# Designing a minibinder against an Araneoidea Gag protein

The starting design is an 88-residue minibinder that lays two helices and their connecting loop against a largely helical, hydrophobic surface on a Gag protein from Araneoidea, or possibly one domain of it. All structures and outcomes here are computed predictions, with no experiment to confirm them.

Target: MKKLVKNDSNTNTCQNIVNTNVNNLKLPRIEFPVFTSNYMDWISFCDLFLASVGDNSTLRDSQKLKYLKLSVKGEAATLLQSIQIANDNYQKAWNALTERYENEAEIINAALNKLVSQPVLKQESASGLRKIIDTTQQCIDTLQTLKQPVEYWDTLIIFLLKGKLDFETLCVWTLEQTNKQTKIPLSPSLNRSF

Starting design: DDDDDDDLSEAQQQLVSFFFQAFELFEEGQLPAELLALILAAYSEDQGLNEEEFQQAFQQFEDEFPGETSEDAKRFRRIFKEFLKRRQ

On the binder's helix 1, Phe18 rests on the target's Leu156 and Phe159, and Leu25 on Leu156. The binder's loop lies along target Tyr152, Trp153 and Leu156. Helix 2 runs from the target's Trp153 past Leu112, Val116 and Phe159 to a salt bridge between binder Asp46 and target Lys164.

Each design adds binder mutations to the best design so far and is compared with it.

## The surface around target Leu156 and Phe159

Problem: Following F18W/E34L, how does the binder compare with the starting design?

Solution: It is predicted to bind far worse. Binder Phe18 sits on target Leu156 and Phe159, while Glu34 has no lasting contact, and the variant cannot be placed reliably. Tryptophan's larger ring may not fit, though the two mutations cannot be separated.

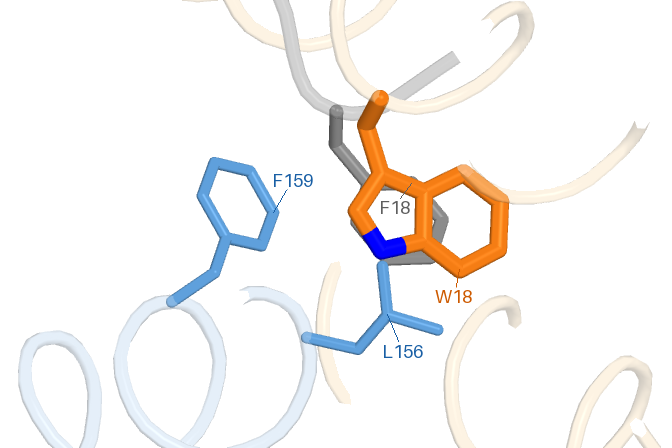
F18W beside target Leu156 and Phe159, with the old side chain gray, the new one orange and target residues blue. In every panel, a dashed line is a polar contact in that particular model; the description keeps to bonds found in a majority of the models.

Problem: Can I39P be regarded as beneficial for engaging the target?

Solution: No, it is predicted to be highly detrimental. Ile39, in the binder's helix 2, touches target Leu156 and Phe159, and with proline no dependable complex emerges. Proline lacks a backbone hydrogen-bond donor, so it probably distorts the helix as well as removing hydrophobic contact.

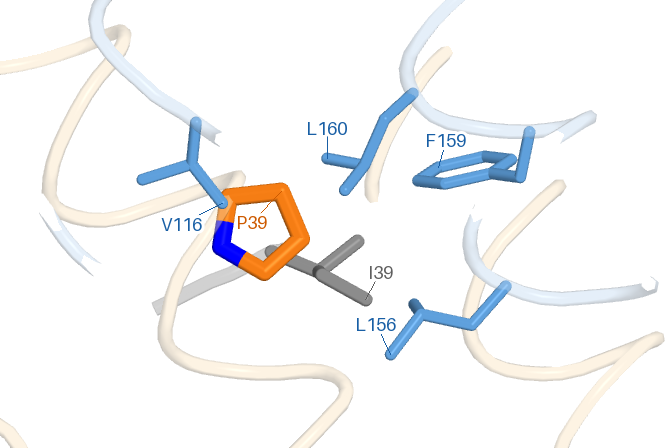
I39P with target Val116, Leu156, Phe159 and Leu160.

Problem: Is the I39E variant a weaker or stronger partner for the target?

Solution: Much weaker, the prediction suggests. Again the binder finds no convincing position. Glutamate suits a helix, but burying its charge against target Leu156 and Phe159 would be costly. Both replacements suggest that this site needs a hydrophobic side chain.

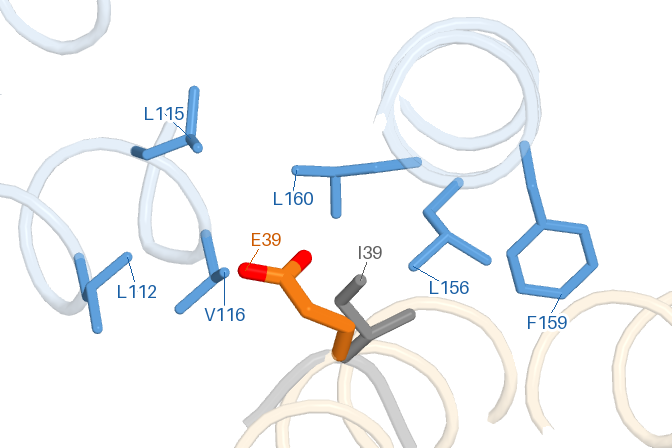
I39E laid onto the earlier design's pose, near target Val116, Leu156, Phe159 and Leu160.

Problem: Would Q14E/F18I be a step backward for this binder?

Solution: Yes, predicted binding worsens sharply. Binder Ile18 still meets target Leu156 and Phe159, and Glu14 leans on Phe159, which Gln14 only grazes. However, binder Ala42 loses target Val116, and Asp46 loses Val120. Replacing a flat ring with a branched chain may alter how helix 2 sits, although neither mutation is isolated here.

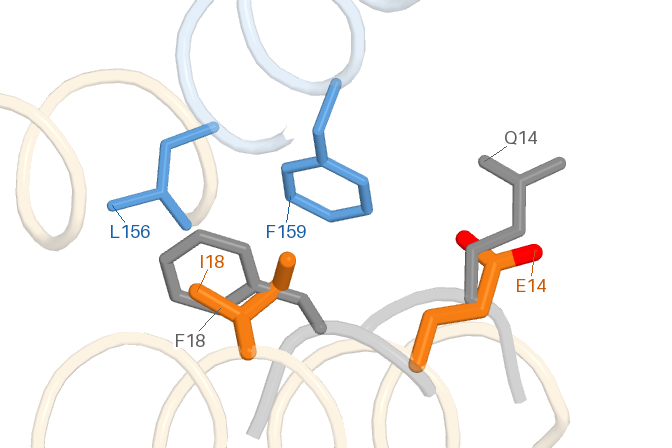
Q14E/F18I with target Leu156 and Phe159.

## The region around target Trp153 and its neighbours

Problem: A colleague thinks L35F binds more poorly than the best design so far. Is that true?

Solution: No, it is predicted to bind more strongly. Leu35, in the binder's helix 2, touches only target Trp153, whereas Phe35 also reaches Leu112, Leu115, Val116 and Leu160. The ring appears to fill a hydrophobic pocket that leucine leaves partly empty. L35F is carried forward in the best design so far.

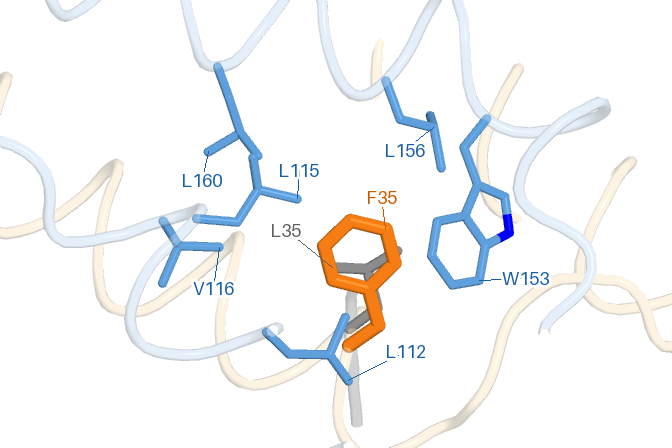
L35F among target Leu112, Leu115, Val116, Trp153 and Leu160.

Problem: Could L25E weaken the interaction with the target?

Solution: Yes, it is expected to weaken it greatly. Leu25, on the binder's helix 1, now covers target Tyr152 and Leu156, and glutamate leaves the binding arrangement uncertain. A carboxylate is probably a poor cover for these largely nonpolar side chains.

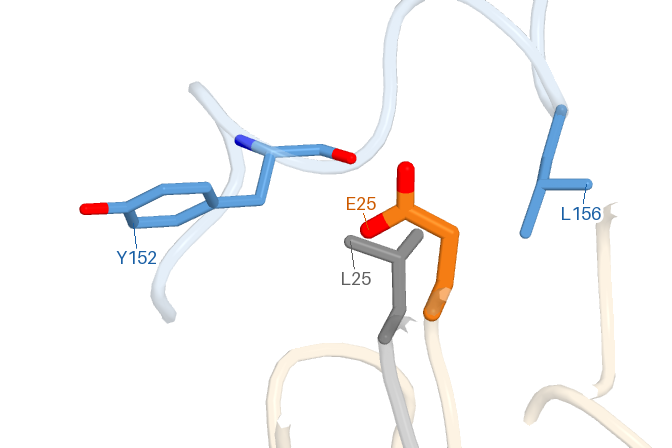
L25E beside target Tyr152 and Leu156.

Problem: Following L15E/F35W, how does the binder compare with the best design so far?

Solution: Its predicted binding is far worse. Binder Leu15 only brushes target Phe159, while Phe35 fills the pocket beside Trp153, and the variant has no trustworthy placement. Tryptophan may overfill the pocket, or the new charge may unsettle helix 1, or both.

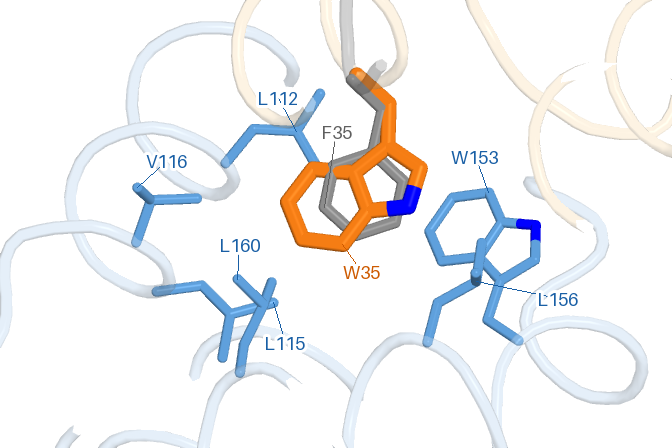
F35W, from L15E/F35W, with target Leu112, Leu115, Val116, Trp153 and Leu160.

Problem: Can L15I/F18Y be regarded as beneficial?

Solution: No, the prediction is that it is detrimental. Binder Tyr18 keeps target Leu156 and Phe159, and Ile15 meets Phe159 more fully than leucine does. Binder Leu31 gains target Trp153 and Asp46 gains Gly163, but Ile39 loses Phe159. Tyrosine's hydroxyl may suit this nonpolar patch poorly, though L15I could also be responsible.

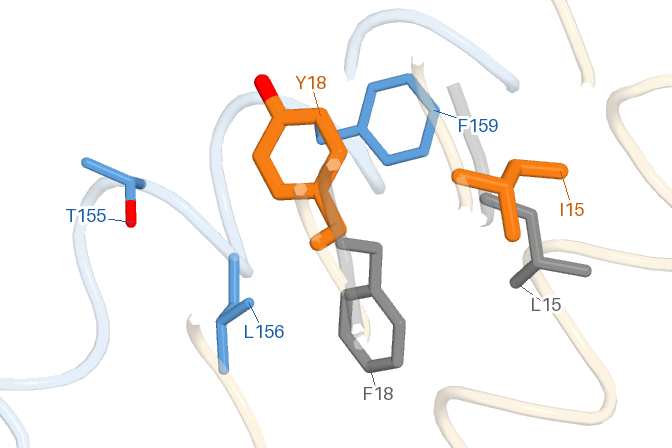
L15I/F18Y with target Thr155, Leu156 and Phe159.

Problem: Is the F35V/Y43W variant a weaker or stronger partner?

Solution: Weaker, as modelled. Of the pocket residues that binder Phe35 touches, Val35 keeps only Leu112 and Trp153. Binder Trp43 adds target Val116 and Leu160 to tyrosine's contact with Phe159. The binder shifts, its loop changes partners, and its Gln21 loses a hydrogen bond to target Thr155. An underfilled pocket is a plausible cause, but the bulkier Trp43 may contribute.

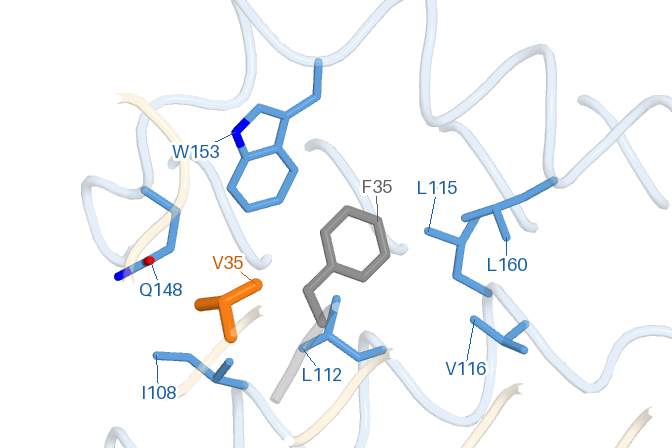
F35V, from F35V/Y43W, with target Leu112, Leu115, Val116, Trp153 and Leu160.

## Target Val116 and the binder's loop

Problem: Would A42I be a step backward?

Solution: Yes, a large one in predicted binding. Ala42, in the binder's helix 2, lies against target Val116, and with isoleucine the complex cannot be modelled with confidence. There is probably too little room for a branched side chain.

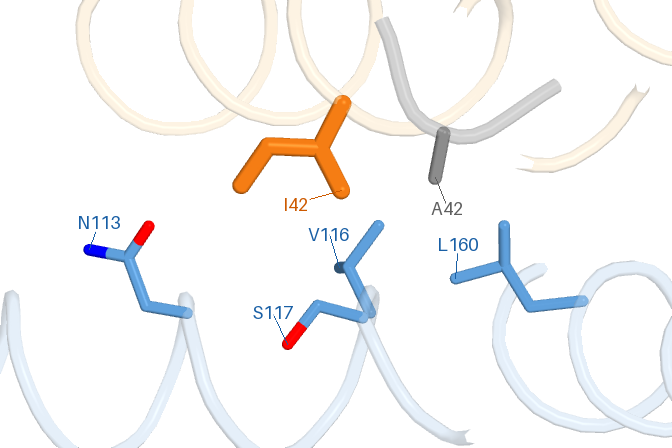
A42I near target Asn113, Val116, Ser117 and Leu160.

Problem: Is my colleague right that Q14E/Q30R binds more poorly than the best design so far?

Solution: No, its computed binding is stronger. In the binder's loop, Arg30 keeps glutamine's contacts with target Pro149 and Tyr152 and the backbone hydrogen bond to Trp153, and adds a hydrogen bond to Tyr152. Binder Glu14 only skims target Phe159 and Lys162. The new bond may help, as may Glu14's charge near the lysine, so neither mutation gets sole credit. Both join L35F in the best design so far.

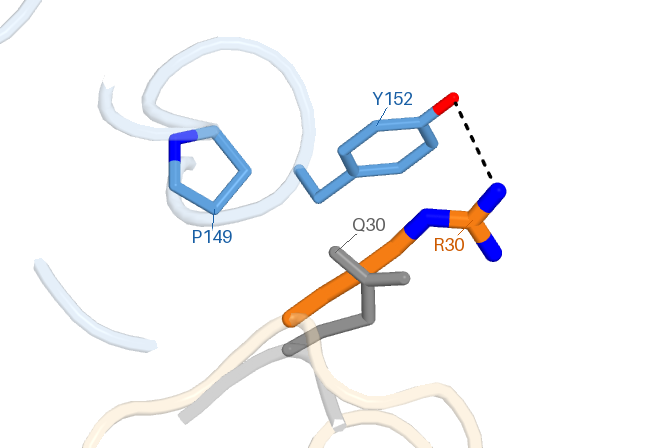
Q30R, from Q14E/Q30R, beside target Pro149 and Tyr152.

Problem: Could L38I weaken the interaction?

Solution: Yes, the predicted weakening is large. Residue 38 of the binder's helix 2 touches target Leu112, Asn113 and Val116 either way. Yet binder Arg30 loses its hydrogen bond to target Tyr152, and Phe35 loses Val116. Isoleucine branches closer to the backbone and may nudge the helix, though these contacts hardly explain so large a drop.

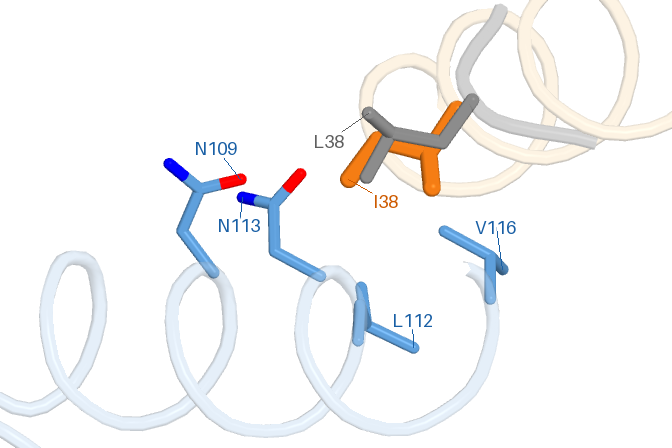
L38I with target Asn109, Leu112, Asn113 and Val116.

Problem: Following F20T/P32A, how does the binder compare with the best design so far?

Solution: It is predicted to bind comparably. Binder residue 20 has no regular target contact before or after, and Ala32 gives up proline's contact with target Trp153. Binder Gln21 gains packing against target Thr155, while Phe35 loses Val116. The proline contact seems dispensable, but neither mutation is kept.

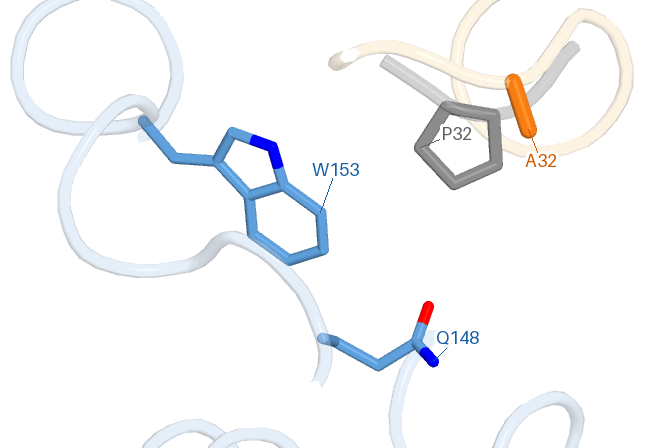
P32A, from F20T/P32A, near target Gln148 and Trp153.

## Target Phe159 and the length of binder helix 2

Problem: Can F18L be regarded as beneficial?

Solution: No, it is computed to be detrimental. Binder Leu18 still touches target Leu156 and Phe159, and Gln21 gains packing on Thr155, but Asp46 loses Val120. With leucine faring worse alone, and isoleucine, tyrosine and tryptophan doing so in pairs of mutations, phenylalanine's flat, nonpolar ring seems the best fit among those tried.

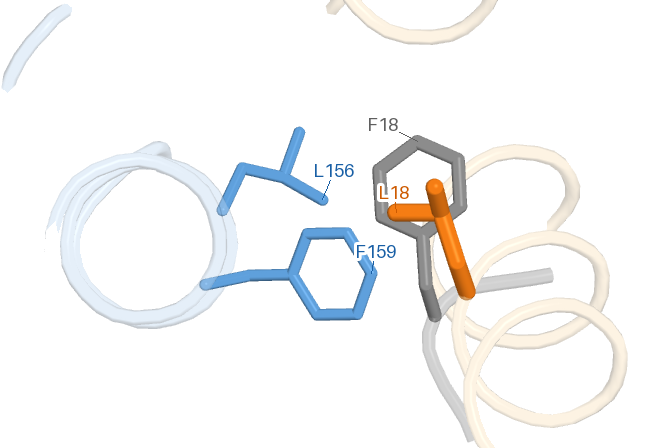
F18L against target Leu156 and Phe159.

Problem: Is the A42L variant a weaker or stronger partner?

Solution: Far weaker, by prediction. Binder Ala42 fits against target Val116, but leucine, like isoleucine, yields no reliable pose. Since the two branch differently, size is the likely shared problem.

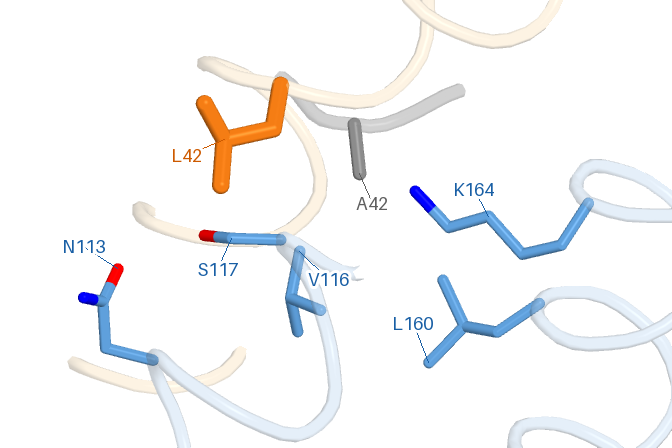
A42L near target Asn113, Val116, Ser117, Leu160 and Lys164.

Problem: Would Y43R be a step backward?

Solution: Yes, modelled binding worsens. Tyr43, in the binder's helix 2, lies on target Phe159. Arg43 keeps that contact, hydrogen bonds to the Phe159 backbone and reaches Gly163. These additions apparently fail to replace the tyrosine ring, and a positive charge near target Lys162 may be unwelcome.

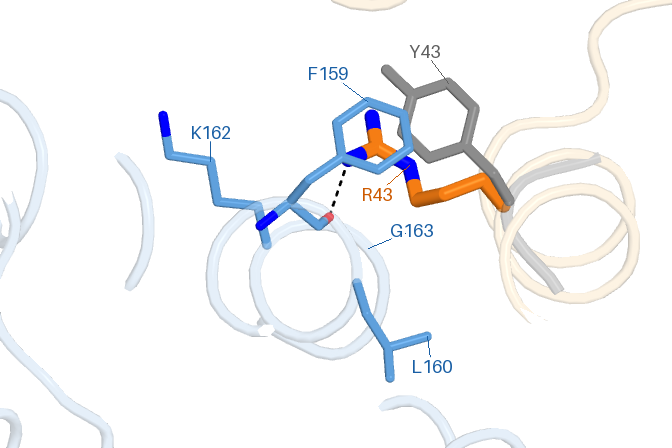
Y43R with target Phe159, Leu160, Lys162 and Gly163.

Problem: My colleague expects A37G to bind more poorly than the best design so far. Do you agree?

Solution: No, predicted binding is comparable. Neither alanine nor glycine at this position in the binder's helix 2 keeps any contact with the target. Glycine tends to loosen helices, but no clear cost appears here. The mutation is not kept.

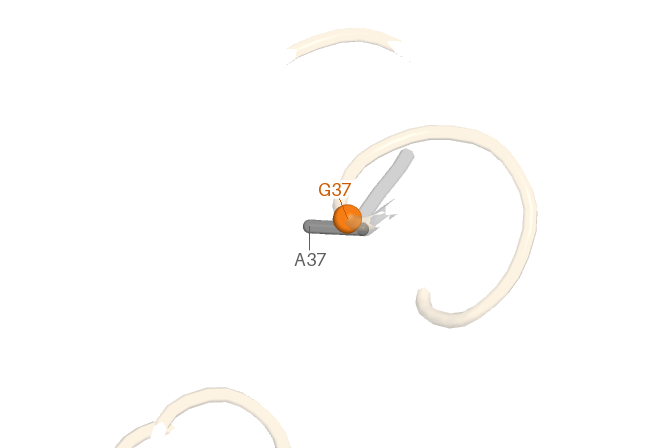
A37G, with no target residue close enough to be drawn.

## What this target wants from a binder

The best design overall carries Q14E/Q30R/L35F. It is predicted to bind better than the starting design, with a confidently modelled interface.

Final design: DDDDDDDLSEAQQELVSFFFQAFELFEEGRLPAEFLALILAAYSEDQGLNEEEFQQAFQQFEDEFPGETSEDAKRFRRIFKEFLKRRQ

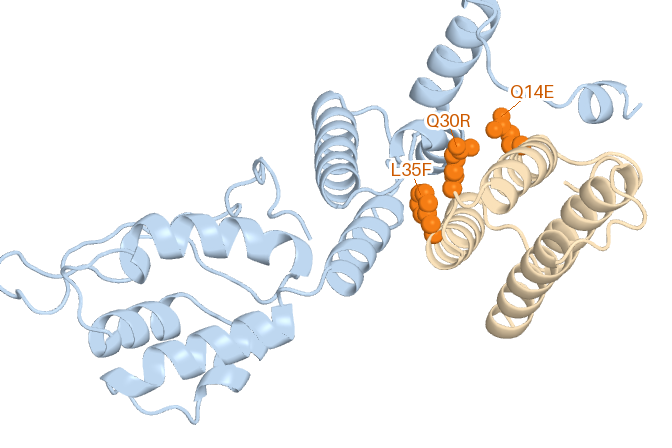
The whole final complex, with the target pale blue, the binder pale orange and side chains that differ from the start as orange spheres.

The predictions favor a closely fitted hydrophobic core. They prefer phenylalanine at binder position 35, in the pocket formed by target Leu112, Leu115, Val116 and Trp153, and at position 18, over target Leu156 and Phe159. Binder Leu25, Leu38, Ile39 and Tyr43 each outperform the replacements tried, and position 42 appears to need something as small as alanine against target Val116.

Polar contacts sit around this core: binder Arg30 hydrogen bonds to target Tyr152 and, through the backbone, Trp153, Gln21 bonds to Thr155, and Asp46 pairs with Lys164. Arg30 is favored together with Glu14, while Gln21 and Asp46 remain untested. Binder positions 20, 32 and 37 seem tolerant of the mutations tried.

The predictions argue against charge at binder positions 25, 39 and 43, proline at 39, bulk at 42, and even the modest change from leucine to isoleucine at 38.